# Reading a Minibinder's Interface with a Bacteriocin Immunity Protein

The target is a bacteriocin immunity protein from Companilactobacillus: MTDKKDELLQALKNLSVALNKYHGGSATAQYVSETLIELQKSEETAFIGTYLYFLPKAANLRRDEGIKLNETENTLWHKMASYKEVGYKLFPSIGL

The starting design is a helical minibinder of 82 residues: MSLLEQTRRKKRFIKSLKKKVPNNKEAQKLYDQAKAFFDSMIEYLEKKPIKEDDPEYEKLKKLINKVFKYYKSKLEKIIAAQ

Here is the predicted structure of the unmutated complex.
């Protein structure tokens, strides 16, 4: 329900659409899509751990597959990844 | 004890729980998620020491404890079920 969580989910959705359009069938595109689904269903506490684990693993998959992001994909990837810097602030509604 | 030291100790405790179930895929996934959180928090706290008088101290402490209790509970249930 937080604005930052919803923004991250939308950014991840936008990235997923782009990756499936330009690199459909790649393990990278599949992992991004699977993580989006997992995060949408995730408890608030598990959400942050899931996202923080996903980021370096997704980058490793992209590198291992030799994927070169086009300008659109690169912009969307960086937007999605920017939420790492607001990590704990993603959940101002956690019952602290 | 500093938040940094508290976070490092909680990371080590979670690792000790994971070691009790070394061949469990569900436990590995939980551990990987917890490690990602604690490593990120350790990195943050190494760059920005948060003292008890900092307005963010209680919020970070509560977050660290909530994440710790979540993964501890999940791992303990798996250990008990083996």
């Amino acid at each position: 329900m937080t604005d930052k969580k919803d923004e991250l989910l939308q950014a991840l959705k936008n990235l997923s659409v782009a990756l499936n359009k330009y690199h459909g069938g790649s393990a990278t595109a599949q992992y991004v899509s699977e993580t989006l689904i997992e995060l949408q269903k995730s408890e608030e506490t598990a959400f942050i751990g899931t996202y923080l684990y996903f980021l370096p693993k997704a980058a490793n998959l992209r590198r291992d597959e030799g994927i070169k992001l086009n300008e659109t994909e690169n912009t969307l990837w960086h937007k999605m990844a920017s939420y790492k810097e607001v990590g704990y602030k993603l959940f101002p509604s956690i019952g602290l | 004890m500093s938040l940094l030291e508290q976070t490092r100790r909680k990371k080590r405790f979670i690792k000790s729980l994971k070691k009790k179930v070394p061949n469990n895929k569900e436990a590995q996934k939980l551990y990987d998620q917890a490690k990602a959180f604690f490593d990120s928090m350790i990195e943050y706290l190494e760059k920005k020491p948060i003292k008890e008088d900092d307005p963010e101290y209680e919020k970070l402490k509560k977050l660290i404890n909530k994440v710790f209790k979540y993964y501890k509970s999940k791992l303990e249930k798996i250990i008990a079920a083996q």

The site on the target is mostly helical. It offers nonpolar and aromatic surface at Ala46, Ile48, Leu52, Tyr53, Tyr88 and Phe91, alongside Thr45, Thr50 and Gly49, which has no side chain. Target Glu38 and Glu43 supply negative charge, and the chain ends in Ile94, Gly95 and Leu96. The binder meets this surface with its second and third helices.

All structures and changes in binding described here come from computation rather than measurement. Each design makes one substitution in the parent sequence, meaning the best binder so far, and is compared with that parent.

## 1. Lys74His

Q: What happens when Lys74His puts a shorter, mostly neutral side chain in the binder's third helix?

A: Predicted affinity stays about the same. The lysine only grazes target Glu43, and the histidine makes no lasting contact with the target, so there seems to be little to lose in this parent. Lys74 stays.

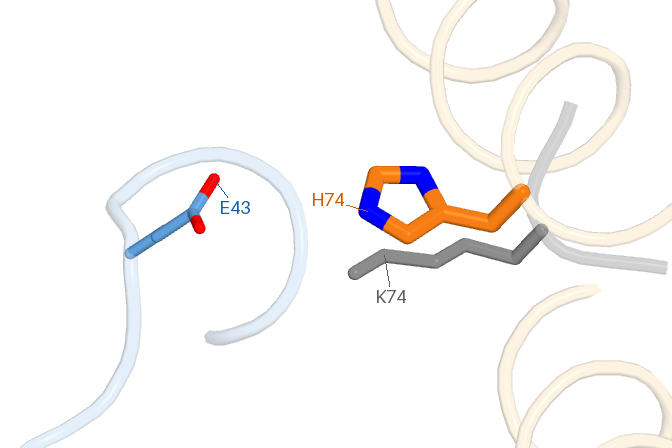
Lys74His near target Glu43, with the old side chain in gray, the new one in orange and the target in blue. In every panel, a dashed line is a polar contact in that particular model; the text goes by what most predictions agree on, which may be fewer bonds.

## 2. Lys66Val

Q: Lys66Val trades a long, charged side chain on the third helix for a compact, nonpolar one. How does the design fare?

A: Predicted affinity is essentially unchanged. Both residues lie against target Ile94, suggesting that valine can stand in for the hydrocarbon stem of lysine. Binder Phe37 also picks up target Leu52, and binder Lys62 meets target Gly95, without a net benefit. The parent sequence is kept.

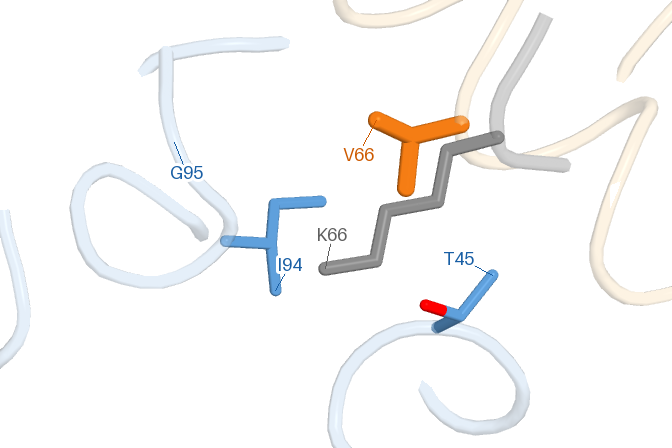
Lys66Val with target Thr45, Ile94 and Gly95.

## 3. Lys59Ile

Q: What does Lys59Ile do by placing a branched hydrocarbon earlier in the same helix?

A: It leaves predicted affinity about level. The lysine brushes target Leu96, while isoleucine finds no steady partner for its nonpolar surface. Binder Phe37 again reaches target Leu52, to no evident effect, and the substitution is set aside.

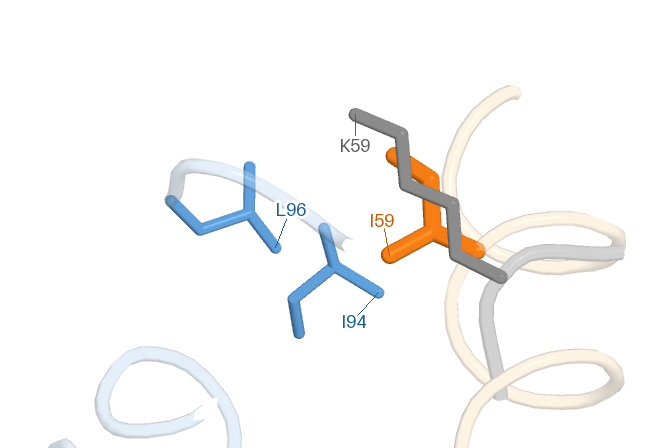
Lys59Ile with target Ile94 and Leu96.

## 4. Ser40Thr

Q: Ser40Thr adds a methyl group on the binder's second helix. What follows?

A: Predicted affinity rises. Serine scarcely reaches target Leu52, whereas threonine settles against it while retaining a hydroxyl. Binder Phe37 also gains contact with that leucine, but it does so in designs 2 and 3 without benefit, so the threonine's own nonpolar packing is the likelier cause. Ser40Thr becomes part of the parent sequence.

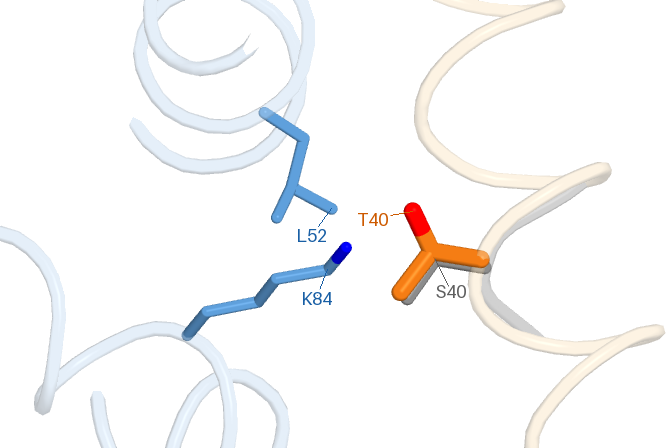
Ser40Thr with target Leu52 and Lys84.

## 5. Ala36Thr

Q: One helical turn away, Ala36Thr also introduces a threonine. How does this design compare with its parent?

A: Predicted affinity falls sharply. Alanine's methyl group sits against target Leu52 and Tyr53. With threonine, the binder cannot be placed reliably on the target, so there are no new contacts to interpret. A plausible inference is that the helices approach too closely here for a larger, branched, partly polar side chain. Ala36 is retained.

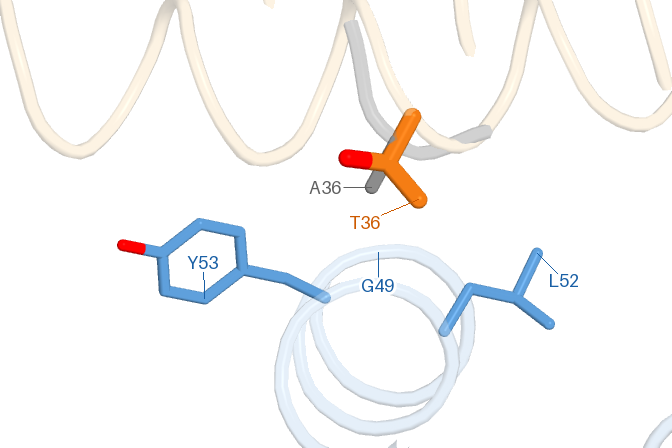
Ala36Thr with target Gly49, Leu52 and Tyr53.

## 6. Asp32Leu

Q: What is the effect of Asp32Leu, which exchanges an acid on the second helix for a hydrocarbon of similar shape?

A: Predicted affinity hardly moves. Aspartate and leucine both rest on target Tyr53. Leucine might seem the better partner for an aromatic ring, but the contact may be too exposed to reward it. The parent sequence keeps Asp32.

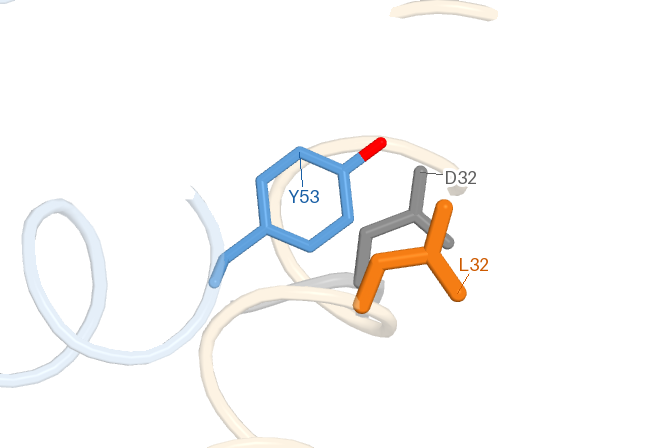
Asp32Leu beside target Tyr53.

## 7. Tyr70Arg

Q: Tyr70Arg replaces an aromatic ring on the third helix with a flexible, positively charged side chain. What is the result?

A: Predicted affinity decreases. Arginine touches target Thr45 and Ala46 just as tyrosine does, and binder Lys66 adds a contact with that threonine, so the contact partners alone do not explain the loss. Perhaps a rigid ring covers these small residues better than a mobile, strongly hydrated group. Tyr70 remains.

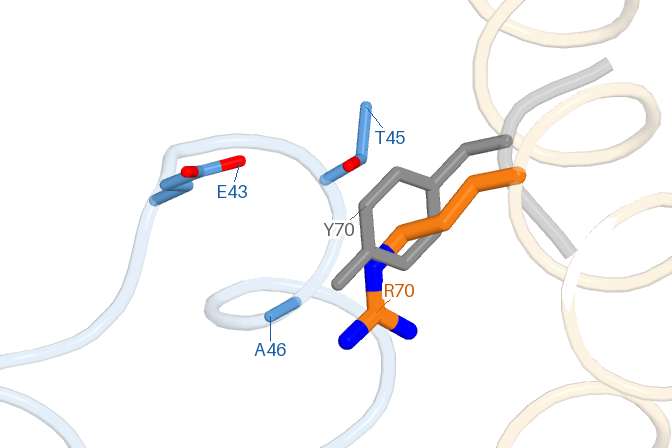
Tyr70Arg with target Glu43, Thr45 and Ala46.

## 8. Gln33Tyr

Q: How does the binder respond to Gln33Tyr, which swaps an amide on the second helix for a phenol ring?

A: Its predicted affinity increases. Glutamine lies over target Gly49 and Thr50 and hydrogen-bonds to the latter. Tyrosine still covers both, extends the packing to target Glu38 and Tyr53, and hydrogen-bonds to Glu38 instead. The flat ring probably suits the open surface above the glycine while carrying its hydroxyl to the carboxylate.

Elsewhere, binder Lys74 forms a salt bridge with target Glu43, which may contribute, and binder Phe37 loses touch with target Leu52. Gln33Tyr joins Ser40Thr in the parent sequence.

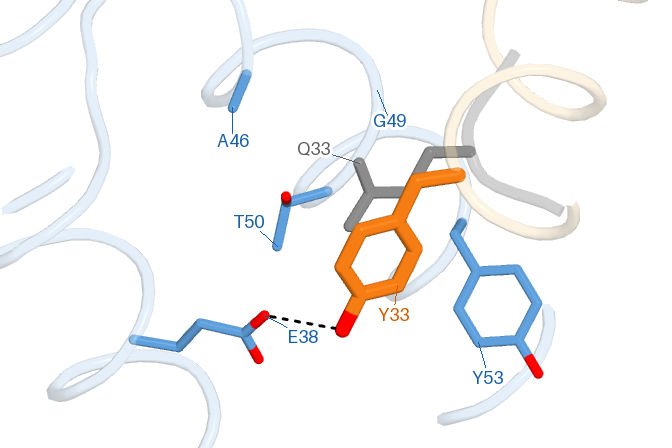
Gln33Tyr with target Glu38, Ala46, Gly49, Thr50 and Tyr53.

## 9. Leu63Tyr

Q: Leu63Tyr brings a tyrosine to the third helix. What does that change?

A: Predicted affinity holds steady. In the current parent, binder Leu63 leans on target Leu96. Tyrosine contacts target Tyr88 and Phe91 instead, and binder Tyr44 also meets Tyr88. This looks like an exchange of one nonpolar patch for another of similar worth, and it is not carried forward.

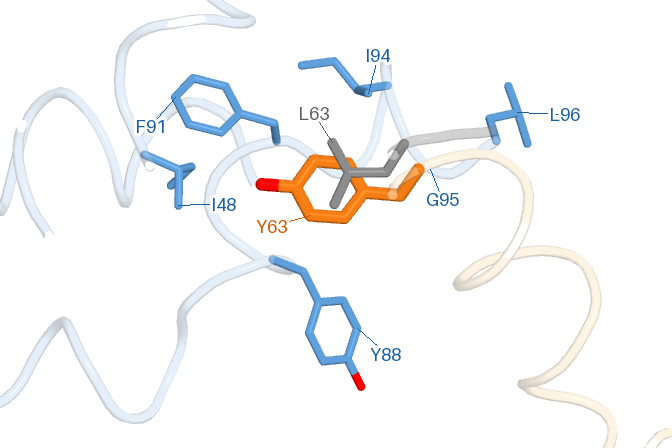
Leu63Tyr with target residues including Tyr88, Phe91 and Leu96.

## 10. Leu60Lys

Q: What comes of Leu60Lys, which puts a positive charge at a nonpolar position on the third helix?

A: There is no clear change in predicted affinity. Neither the parent's leucine nor the lysine stays in contact with the target, so the charge can probably remain in water. A new contact between binder Lys62 and target Gly95 brings no apparent advantage. Leu60 is kept.

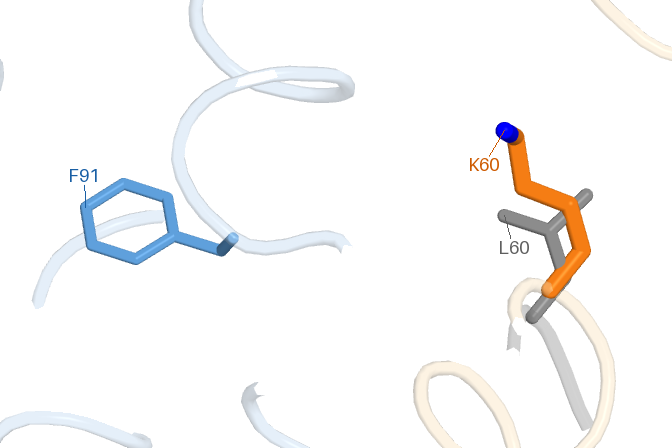
Leu60Lys with target Phe91.

## 11. Asp32Asn

Q: Asp32Asn removes a negative charge from the second helix while preserving side-chain size. Where does that leave the design?

A: Predicted affinity remains close to the parent's. Asparagine lies against target Tyr53, as aspartate does. Together with Asp32Leu, this suggests that the contact depends little on charge. The parent sequence is unchanged.

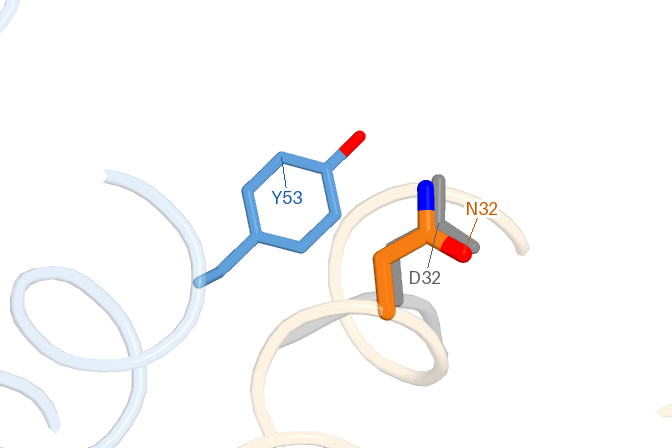
Asp32Asn beside target Tyr53.

## 12. Tyr33Leu

Q: What happens when Tyr33Leu turns an aromatic side chain on the second helix into an aliphatic one?

A: A large decrease in predicted affinity follows. Leucine still touches target Gly49 and Tyr53, but gives up the packing against target Glu38 and Thr50 and cannot hydrogen-bond to the glutamate. The salt bridge from binder Lys74 to target Glu43 also disappears, and a new contact between binder Tyr44 and target Tyr88 does not compensate. Nonpolar bulk alone appears insufficient, although this design cannot separate the value of the ring from that of its hydroxyl. Tyr33 stays.

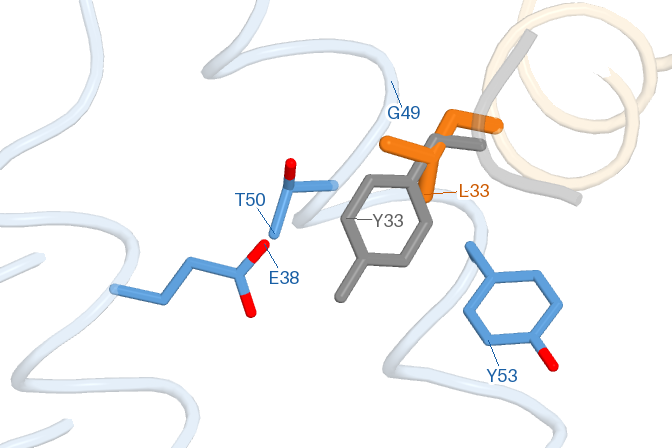
Tyr33Leu with target Glu38, Gly49, Thr50 and Tyr53.

## 13. Phe37Asn

Q: Phe37Asn replaces a phenyl ring on the second helix with a small amide capable of hydrogen bonding. How does it fare?

A: Predicted affinity falls steeply. Phenylalanine makes a nonpolar contact with target Ile48. Asparagine instead touches target Gly49 and forms hydrogen bonds with target Tyr88, including through backbone, while binder Met41 also meets that tyrosine. These bonds probably cannot repay the lost hydrophobic packing and the cost of drawing an amide out of water. The parent sequence retains Phe37.

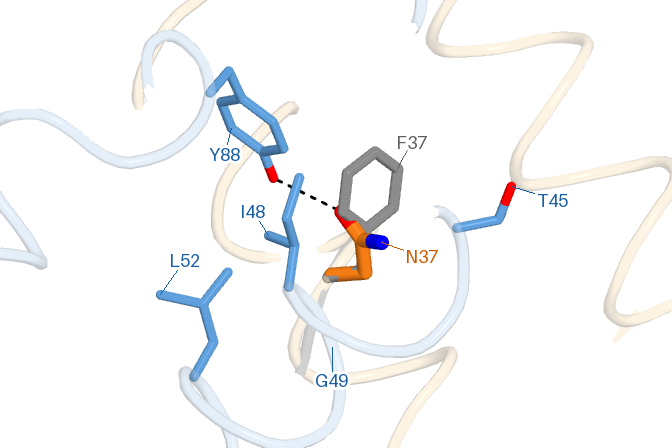
Phe37Asn with target Thr45, Ile48, Gly49, Leu52 and Tyr88.

## 14. Leu60Ser

Q: What does Leu60Ser do by making this third-helix position small and polar?

A: Predicted affinity is about the same. Neither leucine nor serine has a steady target partner. As with Leu60Lys, the position seems to contribute little to the interface in this parent, and the leucine is left in place.

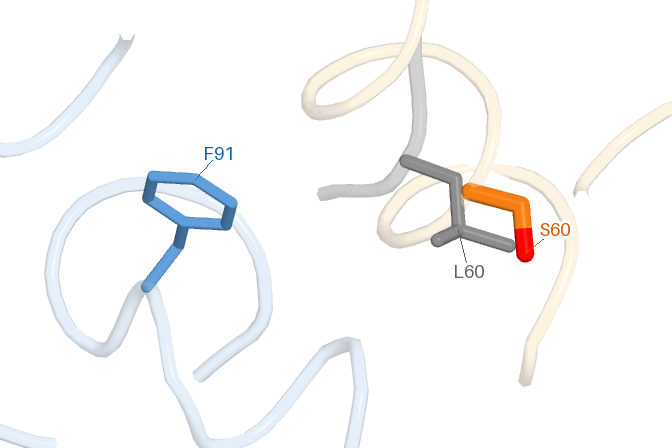
Leu60Ser with target Phe91.

## 15. Lys29Arg

Q: Lys29Arg exchanges one basic residue for another on the second helix. What is the outcome?

A: Predicted affinity shows no real shift. Both side chains form a salt bridge with target Glu38, so either positive group appears to serve. Since both are charged, the comparison does not reveal how much the bridge itself is worth. Lys29 remains.

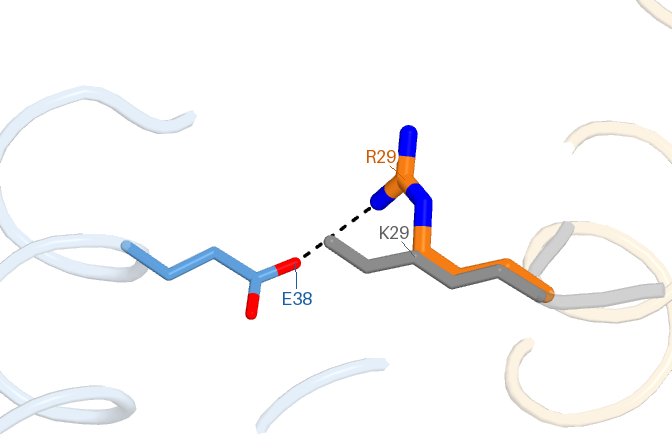
Lys29Arg beside target Glu38.

## 16. Lys59Glu

Q: How does the design respond when Lys59Glu reverses a charge on the third helix?

A: Predicted affinity stays level. In this parent the lysine rests against target Leu96, whereas glutamate only skims target Pro92. Binder Met41 and Tyr44 both gain contact with target Tyr88. Either these gains offset the loss or the lysine's contact matters little. The substitution is not adopted.

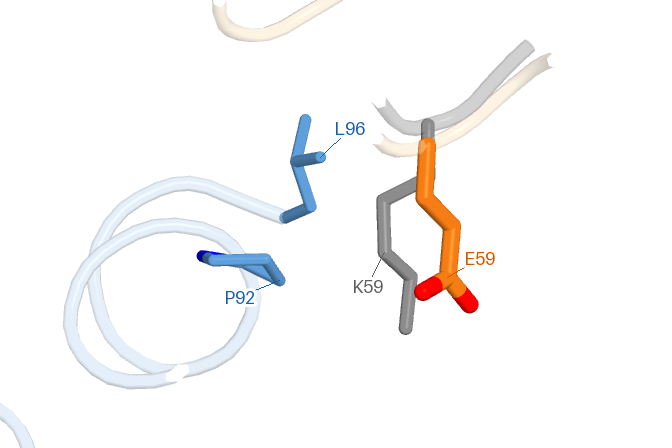
Lys59Glu with target Pro92 and Leu96.

## 17. Leu63Phe

Q: Leu63Phe gives the third helix an aromatic ring without a hydroxyl. What follows?

A: Predicted affinity is effectively unchanged. Leucine's contact with target Leu96 gives way to phenylalanine's with target Ile48, Tyr88, Phe91 and Ile94. The contacts do not explain why this broader reach brings no gain, though the result agrees with Leu63Tyr. The parent sequence keeps Leu63.

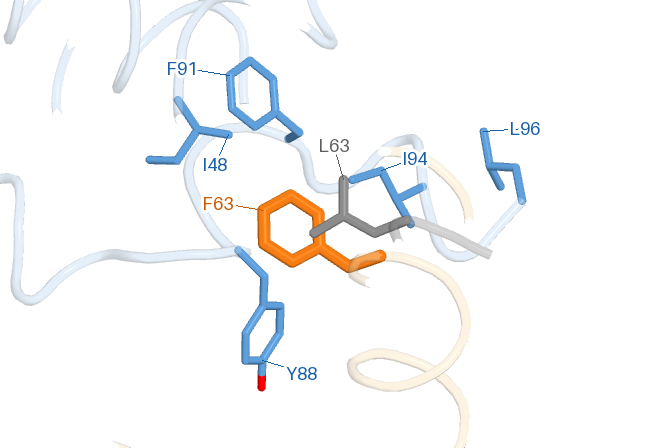
Leu63Phe with target Ile48, Tyr88, Phe91, Ile94 and Leu96.

## The resulting binder

The best design overall carries Gln33Tyr/Ser40Thr: MSLLEQTRRKKRFIKSLKKKVPNNKEAQKLYDYAKAFFDTMIEYLEKKPIKEDDPEYEKLKKLINKVFKYYKSKLEKIIAAQ

Relative to the starting design, its predicted affinity increases greatly, and its interface is modelled with confidence.

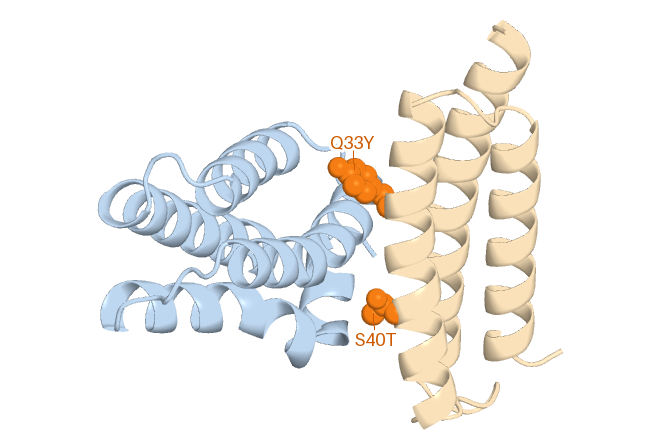
The whole final complex, with the target in pale blue, the binder in pale orange and the Gln33Tyr/Ser40Thr side chains as orange spheres.

## What this target wants from a binder

The predictions favor a second helix fitted closely to the target surface from Ile48 to Tyr53. At binder position 33 they prefer tyrosine, which covers target Gly49 and Thr50 and hydrogen-bonds to target Glu38. They also favor a small alanine at binder position 36, a phenylalanine at 37 against target Ile48, and threonine over serine at 40 against target Leu52. On the third helix, they favor the ring of binder Tyr70 over target Thr45 and Ala46.

Binder Lys29 and Lys74 form modelled salt bridges with target Glu38 and Glu43, respectively, although no design isolates the value of either bridge. Binder positions 32, 59, 60, 63 and 66 tolerate the substitutions tried, with no clear predicted gain.

The changes to avoid, according to the predictions, are leucine at binder position 33, a bulkier, branched residue such as threonine at 36, a small polar one such as asparagine at 37 and, less severely, arginine at 70.